The binder covered a stretch of the chaperone modulator CbpM, from Oxalobacteraceae, that ran from the end of one helix into a loop mixing acidic and hydrophobic side chains, along with part of a second helix nearby. It was an antibody Fv with a heavy and a light chain, and residues are numbered sequentially along each chain shown, not by an antibody scheme. Nothing was measured experimentally: all structures and effects on binding were computational predictions.

Target sequence, possibly one domain of the protein: MEIEDAIESGQSGICTIEEIAKASGLSLAEVQALVDFGLLVPLDELIEPARFHKDYVRTAVVARRLRDDFELDARGVAVALMLMQRIDALEEELRTRR

Starting design: VH: EVKLVESGGGLVQPGGSRKLSCAASGFHLFNYDMAWVRQAPGKGPEWVAFINKDGSEKYYADTVTGRFTISRENAKNTLYLEMSSLRSEDTAMYYCARPPQSYPPSRLPAYWGQGTSVTVSS VL: DVVMTQTPLSLPVSLGDQASISCRSSQSLLDSDGDNELHWYLQKPGQSPKLLIYKASKRVSGVPDRFSGSGSGTDFTLKISRVEAEDLGVYFCSQSLEWPVTFGGGTKLEIK

This is the structural model for those sequences.
Amino acid sequence: MEIEDAIESGQSGICTIEEIAKASGLSLAEVQALVDFGLLVPLDELIEPARFHKDYVRTAVVARRLRDDFELDARGVAVALMLMQRIDALEEELRTRR
Amino acid sequence: EVKLVESGGGLVQPGGSRKLSCAASGFHLFNYDMAWVRQAPGKGPEWVAFINKDGSEKYYADTVTGRFTISRENAKNTLYLEMSSLRSEDTAMYYCARPPQSYPPSRLPAYWGQGTSVTVSS
Amino acid sequence: DVVMTQTPLSLPVSLGDQASISCRSSQSLLDSDGDNELHWYLQKPGQSPKLLIYKASKRVSGVPDRFSGSGSGTDFTLKISRVEAEDLGVYFCSQSLEWPVTFGGGTKLEIK
Repeated sequence: MEIEDAIESGQSGICTIEEIAKASGLSLAEVQALVDFGLLVPLDELIEPARFHKDYVRTAVVARRLRDDFELDARGVAVALMLMQRIDALEEELRTRR
Repeated sequence: EVKLVESGGGLVQPGGSRKLSCAASGFHLFNYDMAWVRQAPGKGPEWVAFINKDGSEKYYADTVTGRFTISRENAKNTLYLEMSSLRSEDTAMYYCARPPQSYPPSRLPAYWGQGTSVTVSS
Repeated sequence: DVVMTQTPLSLPVSLGDQASISCRSSQSLLDSDGDNELHWYLQKPGQSPKLLIYKASKRVSGVPDRFSGSGSGTDFTLKISRVEAEDLGVYFCSQSLEWPVTFGGGTKLEIK
């Protein structure tokens, strides 16, 4: 399957959960928690294994920093990220209303 | 594992009311838009109602507008459909449905519950 | 609303036959990203619909490769290269390009 081969090679800017975990310093379980909370959105849930844009490595790195800096468990990190993303969305909404 | 379990159906008289529930497990309801879809015996499915993630937007099929209300309790991971002024043509299996998680977002109904039967008969 | 028309209404087959089911939409289902928002479901007796093919030609993981979808715009086809007993039931096409999501009336695949 050519898409899976491209993901394995990393050539298309697409990565797996394992690659996100390795690149960010999170465990597989911690990355899966971010997926479960909707903070990492797979390219297509209907295709296994799950694949993600490599840009999500940045989100996972922020998650690791929150875990380390504030000693948060996986749920605490997920909630913090969700709130940060909501704040960003609200700030963007305020800019477009001006 | 994504799982949706509908309940609250049964036999009801014309003009009567029913409240259906859909218990979600294997995912957090707050991340998803949700829908109710019904299927009359021997017919294709018919979309009934839609509600977005935070409940701020709701849409209804013309055939049910003013009689049905979709709602959600994200803290309980539960979706609801309140039905009033029921008619014989509302007789159907009622399913809740969830789109897949994808980028870009999709609204196709990928996951369906087992359904709960509503029969409107005098 | 977008009208989805399926043919045939009933498709009797023998196990091992090739089967072909047609779906036509009242308007183009091609979205701005170049994807056709046309989907195929199988509903086995006593069960809810299960998604098989999405965006005209993509198989959900776990769906056998004997199922294939094709078409674009308004005309779409689902083919089963060699029908097995587990494939029997009613097939529905559906579009998700325009609100509301709409479905075809179904094609019953059954043993002749």

At the start, heavy CDR-H1 lay against target Asp36, Phe37 and Met82. Heavy CDR-H3 followed the target loop from Pro42 to Leu46, and the light chain met it from Asp44 to Glu48. Each design was made from the best one so far, the incumbent, and compared with it.

The first replacement was heavy Tyr32Phe, in CDR-H1, where the tyrosine had no steady contact with the target. It was expected to enhance affinity, and the design became the incumbent. The phenylalanine packed on target Asp36 and Gly38, and heavy His28 gained a backbone-to-backbone hydrogen bond with target Asp36, although heavy Tyr103 lost its packing on target His53. Removing the hydroxyl, which is costly to bury without a partner, probably let the ring settle against the end of the helix.

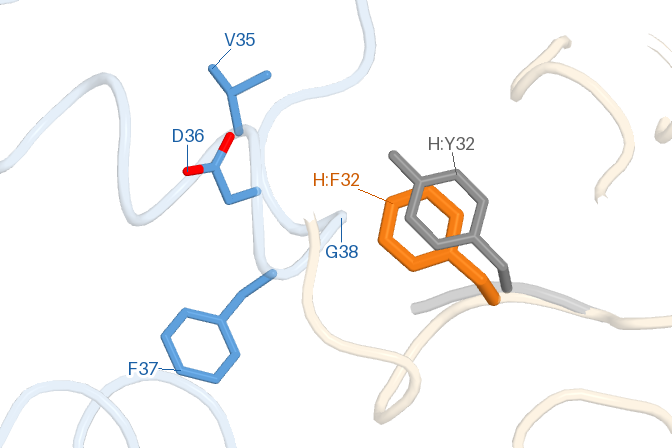
Heavy Tyr32Phe near target Val35, Asp36, Phe37 and Gly38, with the old binder laid onto the new pose; in the close-ups the old side chain is gray, the new one orange and the target's residues blue. The close-ups each come from a single predicted structure, whose polar contacts are dashed; the text goes by what most predictions agree on, which may be fewer bonds.

Heavy Asn31Gly and heavy Pro100Tyr were tried together. The asparagine had packed on target Gly38 and hydrogen-bonded to its backbone, while the proline, in CDR-H3, had packed on target Leu46. The predicted effect was positive, and both replacements were carried forward. Gly31 only grazed target Phe37 and Gly38, Tyr100 still packed on Leu46, and light Ser61 gained a hydrogen bond to the backbone of that leucine. A more flexible CDR-H1 or a broader cover for the leucine might have helped, but neither replacement was tested alone.

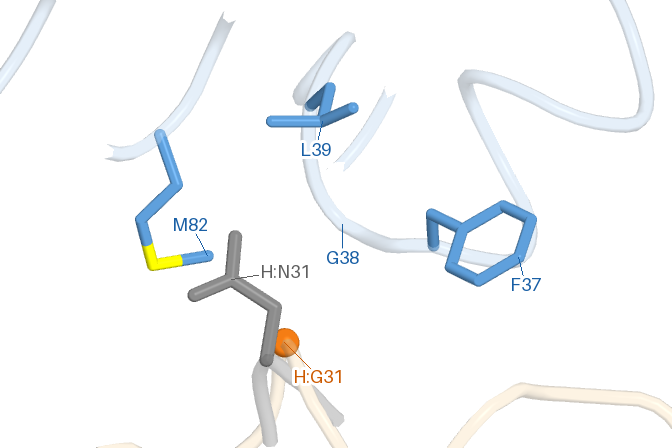
Heavy Asn31Gly, with target Phe37, Gly38, Leu39 and Met82.

Heavy Arg98Asp reversed the charge of a CDR-H3 residue that had formed a salt bridge with target Glu45. By the model, this design was far less likely to bind, and the incumbent stayed. The complex could not be placed with confidence, so there were no new contacts to interpret. The likely cause was that an attraction had given way to repulsion between carboxylates, beside an already acidic loop.

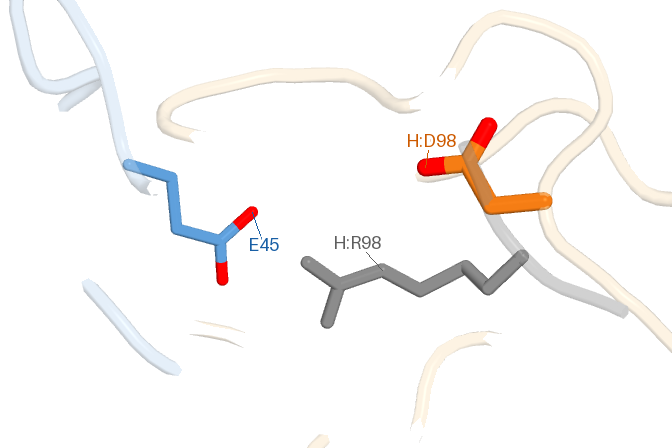
Heavy Arg98Asp and target Glu45, with the variant laid onto the earlier design's pose.

Another design combined heavy Phe32Val with light Val60Thr. In the incumbent, the phenylalanine rested on target Asp36, Phe37 and Gly38, and the valine, in CDR-L2, on target Leu46. The pair was expected to reduce affinity sharply and was dropped. Val32 had no steady contact, and Thr60 barely reached the leucine. The backbone-to-backbone hydrogen bonds from heavy His28 to target Asp36 and from light Ser61 to target Leu46 also disappeared. A shorter side chain at one site and a more polar one at the other could each have loosened the packing, and this design alone could not separate them.

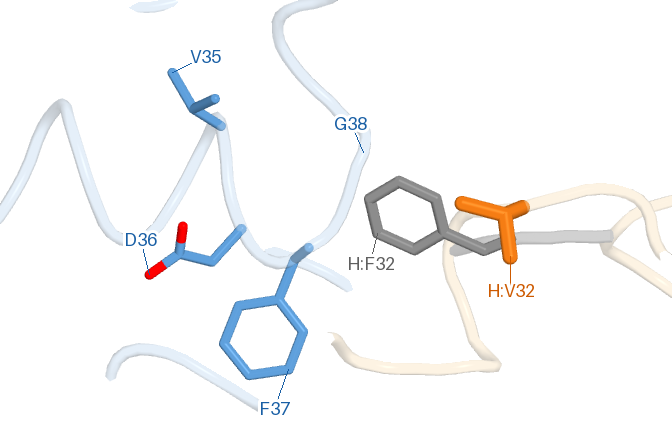
Heavy Phe32Val, with target Val35, Asp36, Phe37 and Gly38.

Heavy His28Tyr and light Val60Ile each enlarged a side chain. The histidine had packed on target Asp36 and Phe37 and shared a backbone hydrogen bond with Asp36; the valine had packed on target Leu46. The predicted effect was negative, so neither was kept. Tyr28 preserved the histidine's contacts and also reached target Arg75, and Ile60 still lay on Leu46. However, light Ser61 lost its hydrogen bonds to the backbone of target Leu46 and Glu48. The bulkier isoleucine may have displaced its neighbour, though the tyrosine could also have been responsible.

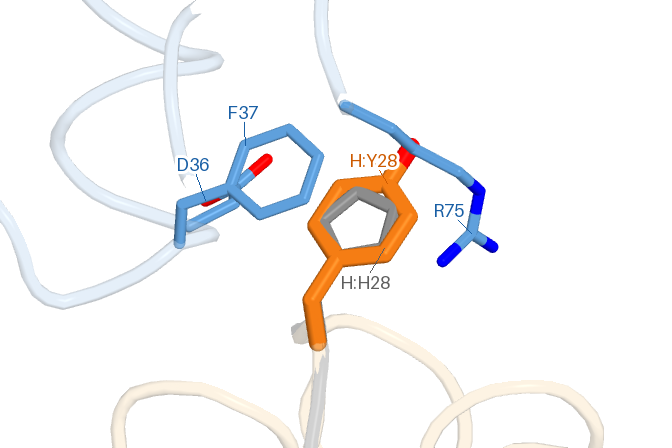
Heavy His28Tyr, with target Asp36, Phe37 and Arg75.

Heavy Arg98Tyr put a neutral aromatic residue in place of the arginine that paired with target Glu45. The design was much less likely to bind, by the model, and was set aside. The tyrosine did hydrogen-bond to Glu45 and pack on it, but heavy Tyr111 lost its own hydrogen bond and packing there. A neutral donor apparently could not stand in for the positive charge, and the ring may have crowded out Tyr111.

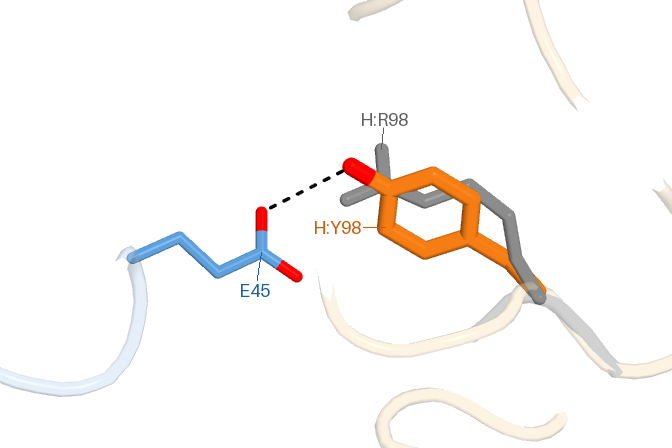
Heavy Arg98Tyr and target Glu45.

In CDR-H2, heavy Lys53Ile replaced a lysine that had no lasting contact with the target. This was expected to reduce affinity, and the lysine was retained. The isoleucine only brushed target Arg86, while heavy Phe32 lost its packing on target Phe37. The contacts did not clearly explain the result, although giving up a positive charge near an acidic target may have mattered.

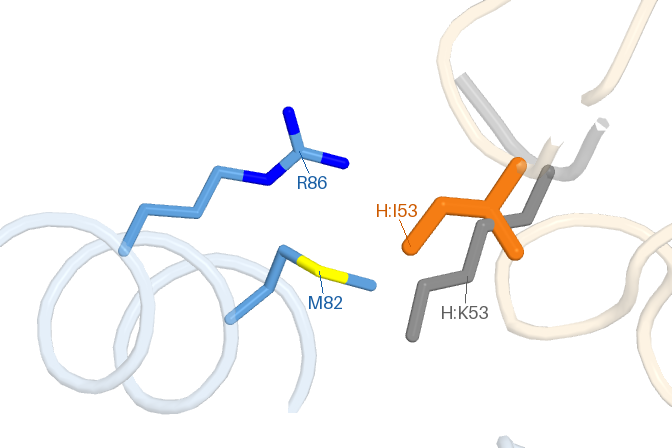
Heavy Lys53Ile, with target Met82 and Arg86.

Heavy Tyr100Arg and light Ser61Arg brought positive charge to the loop. The tyrosine had packed on target Leu46. The serine had packed on target Ile47 and Glu48 and hydrogen-bonded to the backbone of Leu46 and Glu48. Predicted affinity was essentially unchanged, and the incumbent remained. Arg100 formed a salt bridge with target Asp44 while still packing on Leu46, and Arg61 formed one with target Glu48. Against that, the serine's hydrogen bonds were gone, and light Val60 left Leu46. The new ion pairs may merely have offset the close fit that was lost.

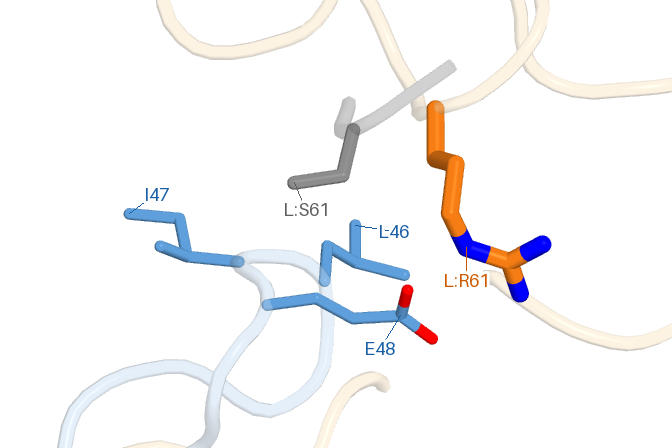
Light Ser61Arg, with target Leu46, Ile47 and Glu48.

Heavy Ser102Ala was paired with light Tyr54His. The serine, in CDR-H3, had only skimmed target Val41 through Asp44. The tyrosine, a framework residue, had hydrogen-bonded to target Asp44 and packed on Asp44, Leu46 and Ile47. The predicted effect was about neutral, and neither replacement was adopted. Ala102 stayed as marginal as the serine, and His54 reproduced the tyrosine's contacts, presumably because it too offered a flat ring with a hydrogen-bond donor.

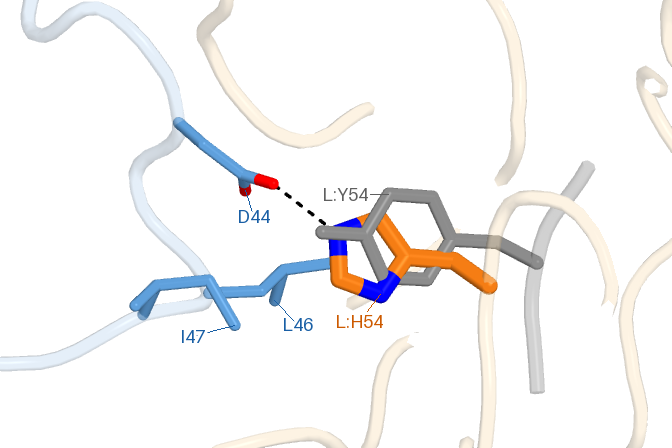
Light Tyr54His, with target Asp44, Leu46 and Ile47.

Heavy Phe32Val was then tried alone, removing the ring that lay on target Asp36, Phe37 and Gly38. The predicted effect was strongly negative, and the phenylalanine stayed. Again the valine found no steady contact, and heavy His28 lost its backbone hydrogen bond to target Asp36. This replacement was therefore enough for a large predicted loss without light Val60Thr. Taken with the original tyrosine, it suggested that the site needed both the reach of a ring and a nonpolar tip.

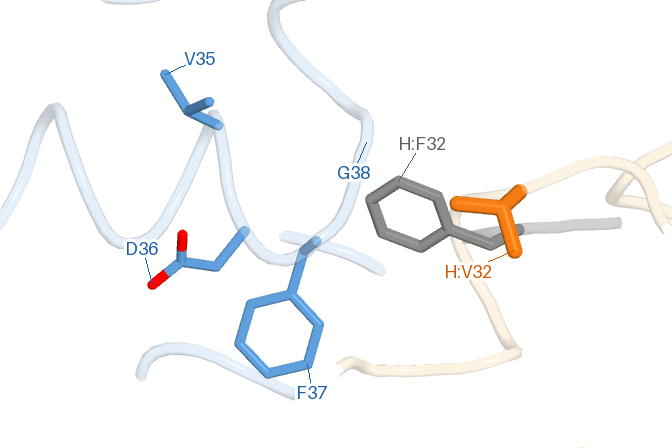
Heavy Phe32Val as a single replacement, with target Val35, Asp36, Phe37 and Gly38.

Light Arg59Ile changed a CDR-L2 residue that had only lightly touched target Ile47. By the model, the design was about as likely to bind as the incumbent, which kept its place. The isoleucine touched Ile47 just as faintly, so the position was probably too peripheral for a hydrophobic side chain to add anything.

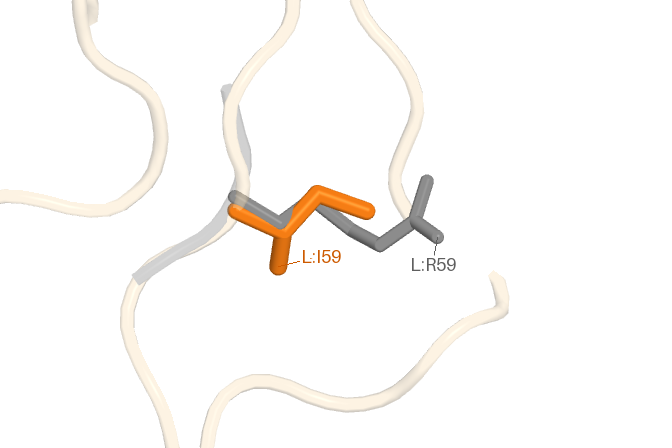
Light Arg59Ile, with no target residue close enough to be drawn.

Heavy Arg98Thr exchanged the salt-bridge partner of target Glu45 for a small, uncharged polar residue. It was expected to reduce affinity greatly and was not carried forward. The threonine made no steady contact, heavy Tyr111 lost its hydrogen bond to Glu45, and light Ser61 lost hydrogen bonds to the loop's backbone. Since aspartate, tyrosine and threonine all fared badly here, a long, positively charged side chain seemed to be what held this part of the loop.

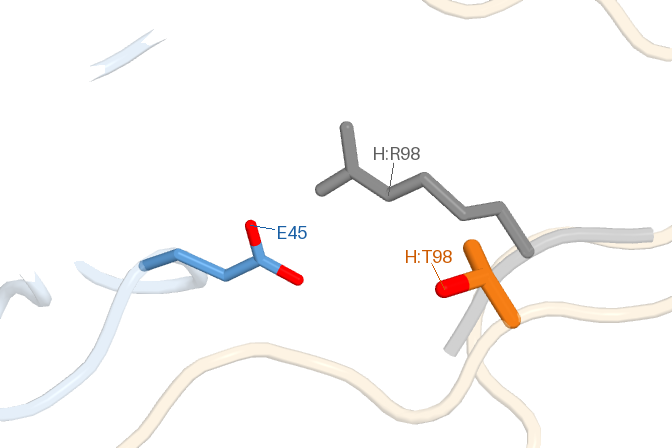
Heavy Arg98Thr and target Glu45.

Heavy Phe30Met came together with heavy Tyr103Trp. The phenylalanine had packed on target Ala78, Val79 and Met82 in the second helix, and the tyrosine had packed on target Leu43 and shared a backbone hydrogen bond with it. The design was more likely to bind, by the model, and became the incumbent. Met30 lay on target Phe37 and Met82. Trp103 kept the Leu43 contacts, added packing on target Val41 and His53, and hydrogen-bonded to the Val41 backbone. The larger indole plausibly covered more surface while its NH served as a donor, and the flexible methionine may have fitted between the helices, but their shares were not separated.

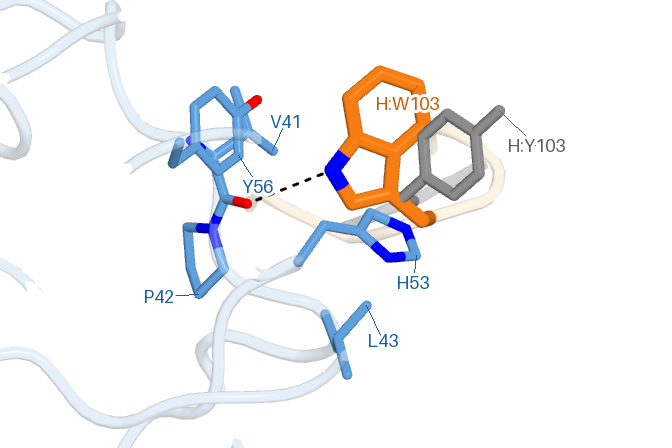
Heavy Tyr103Trp, with target Val41, Pro42, Leu43, His53 and Tyr56.

Heavy His28Phe and heavy Gly31Ser both altered CDR-H1. The histidine had packed on target Asp36 and Phe37, with its backbone bonded to that of Asp36, and the glycine had grazed target Phe37, Gly38 and Met82. The predicted effect was large and negative, so the incumbent stood. Phe28 packed on target Phe37, Ala78, Val79 and Met82 but left Asp36, and Ser31 hydrogen-bonded to the Phe37 backbone and packed on Gly38. Meanwhile heavy Met30 lost Phe37 and heavy Phe32 lost Asp36. Either replacement could have pulled CDR-H1 out of position, apparently at a cost greater than the new contacts repaid.

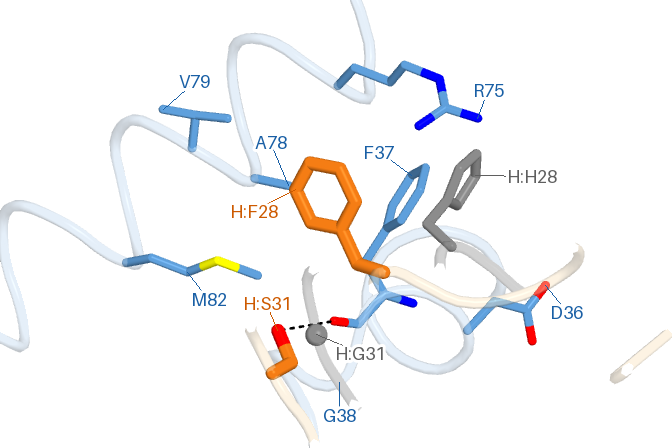
Heavy His28Phe and heavy Gly31Ser, with target Asp36, Phe37, Gly38, Arg75, Ala78, Val79 and Met82.

Heavy Pro99Asn and heavy Ser102Leu changed CDR-H3 residues that had barely met the target, the proline at Glu45 and the serine along Val41 to Asp44. Together they were expected to reduce affinity, and both were discarded. Asn99 remained marginal, and Leu102 made no steady contact. Between them, heavy Gln101 lost its packing on target Pro42 and its backbone-to-backbone bond with target Glu45, and heavy Trp103 lost its bond to target Val41. Losing the rigid proline or adding the bulky leucine may have reshaped CDR-H3.

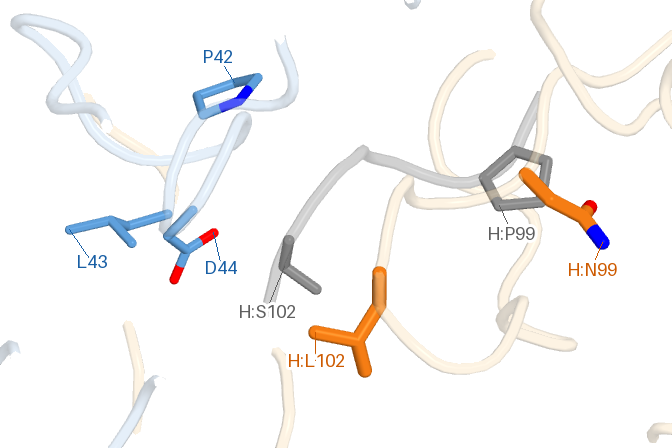
Heavy Ser102Leu and heavy Pro99Asn, with target Pro42, Leu43 and Asp44.

The best design overall carried heavy Phe30Met, Asn31Gly, Tyr32Phe, Pro100Tyr and Tyr103Trp, with the light chain unchanged. By the model it was far more likely to bind than the starting design, and its interface was predicted with confidence.

Final design: VH: EVKLVESGGGLVQPGGSRKLSCAASGFHLMGFDMAWVRQAPGKGPEWVAFINKDGSEKYYADTVTGRFTISRENAKNTLYLEMSSLRSEDTAMYYCARPYQSWPPSRLPAYWGQGTSVTVSS VL: DVVMTQTPLSLPVSLGDQASISCRSSQSLLDSDGDNELHWYLQKPGQSPKLLIYKASKRVSGVPDRFSGSGSGTDFTLKISRVEAEDLGVYFCSQSLEWPVTFGGGTKLEIK

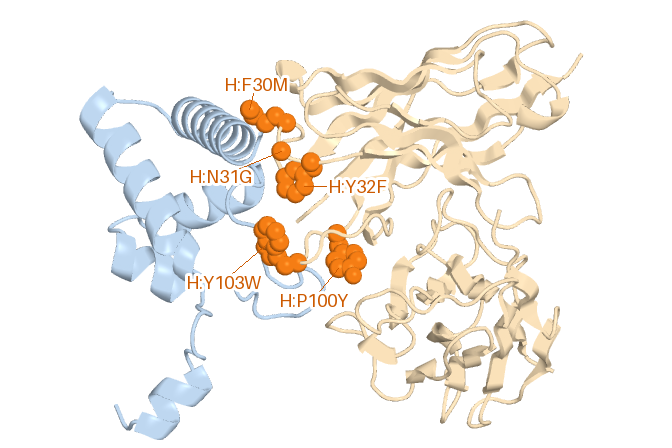
The whole final complex, with the target pale blue, the binder pale orange and the side chains that differ from the start as orange spheres.

Against this target, the predictions most clearly favored arginine at heavy 98, paired with target Glu45 alongside heavy Tyr111, and phenylalanine at heavy 32, lying on target Asp36 through Gly38. With less certainty, because these were changed in pairs, they favored histidine at heavy 28, methionine at heavy 30 against target Phe37 and Met82, glycine at heavy 31, and tryptophan at heavy 103 over target Val41, Leu43 and His53. Target Leu46 was best served by hydrophobic cover from heavy Tyr100, light Val60 and a hydrogen-bonding ring at light 54, with heavy Gln101 and a small polar residue at light 61 bonding to the loop's backbone. The predictions argued against removing the positive charge at heavy 98, shortening heavy 32 or making heavy 53 hydrophobic. They also gave no reward for extra packing or salt bridges that came at the expense of hydrogen bonds to the target's backbone.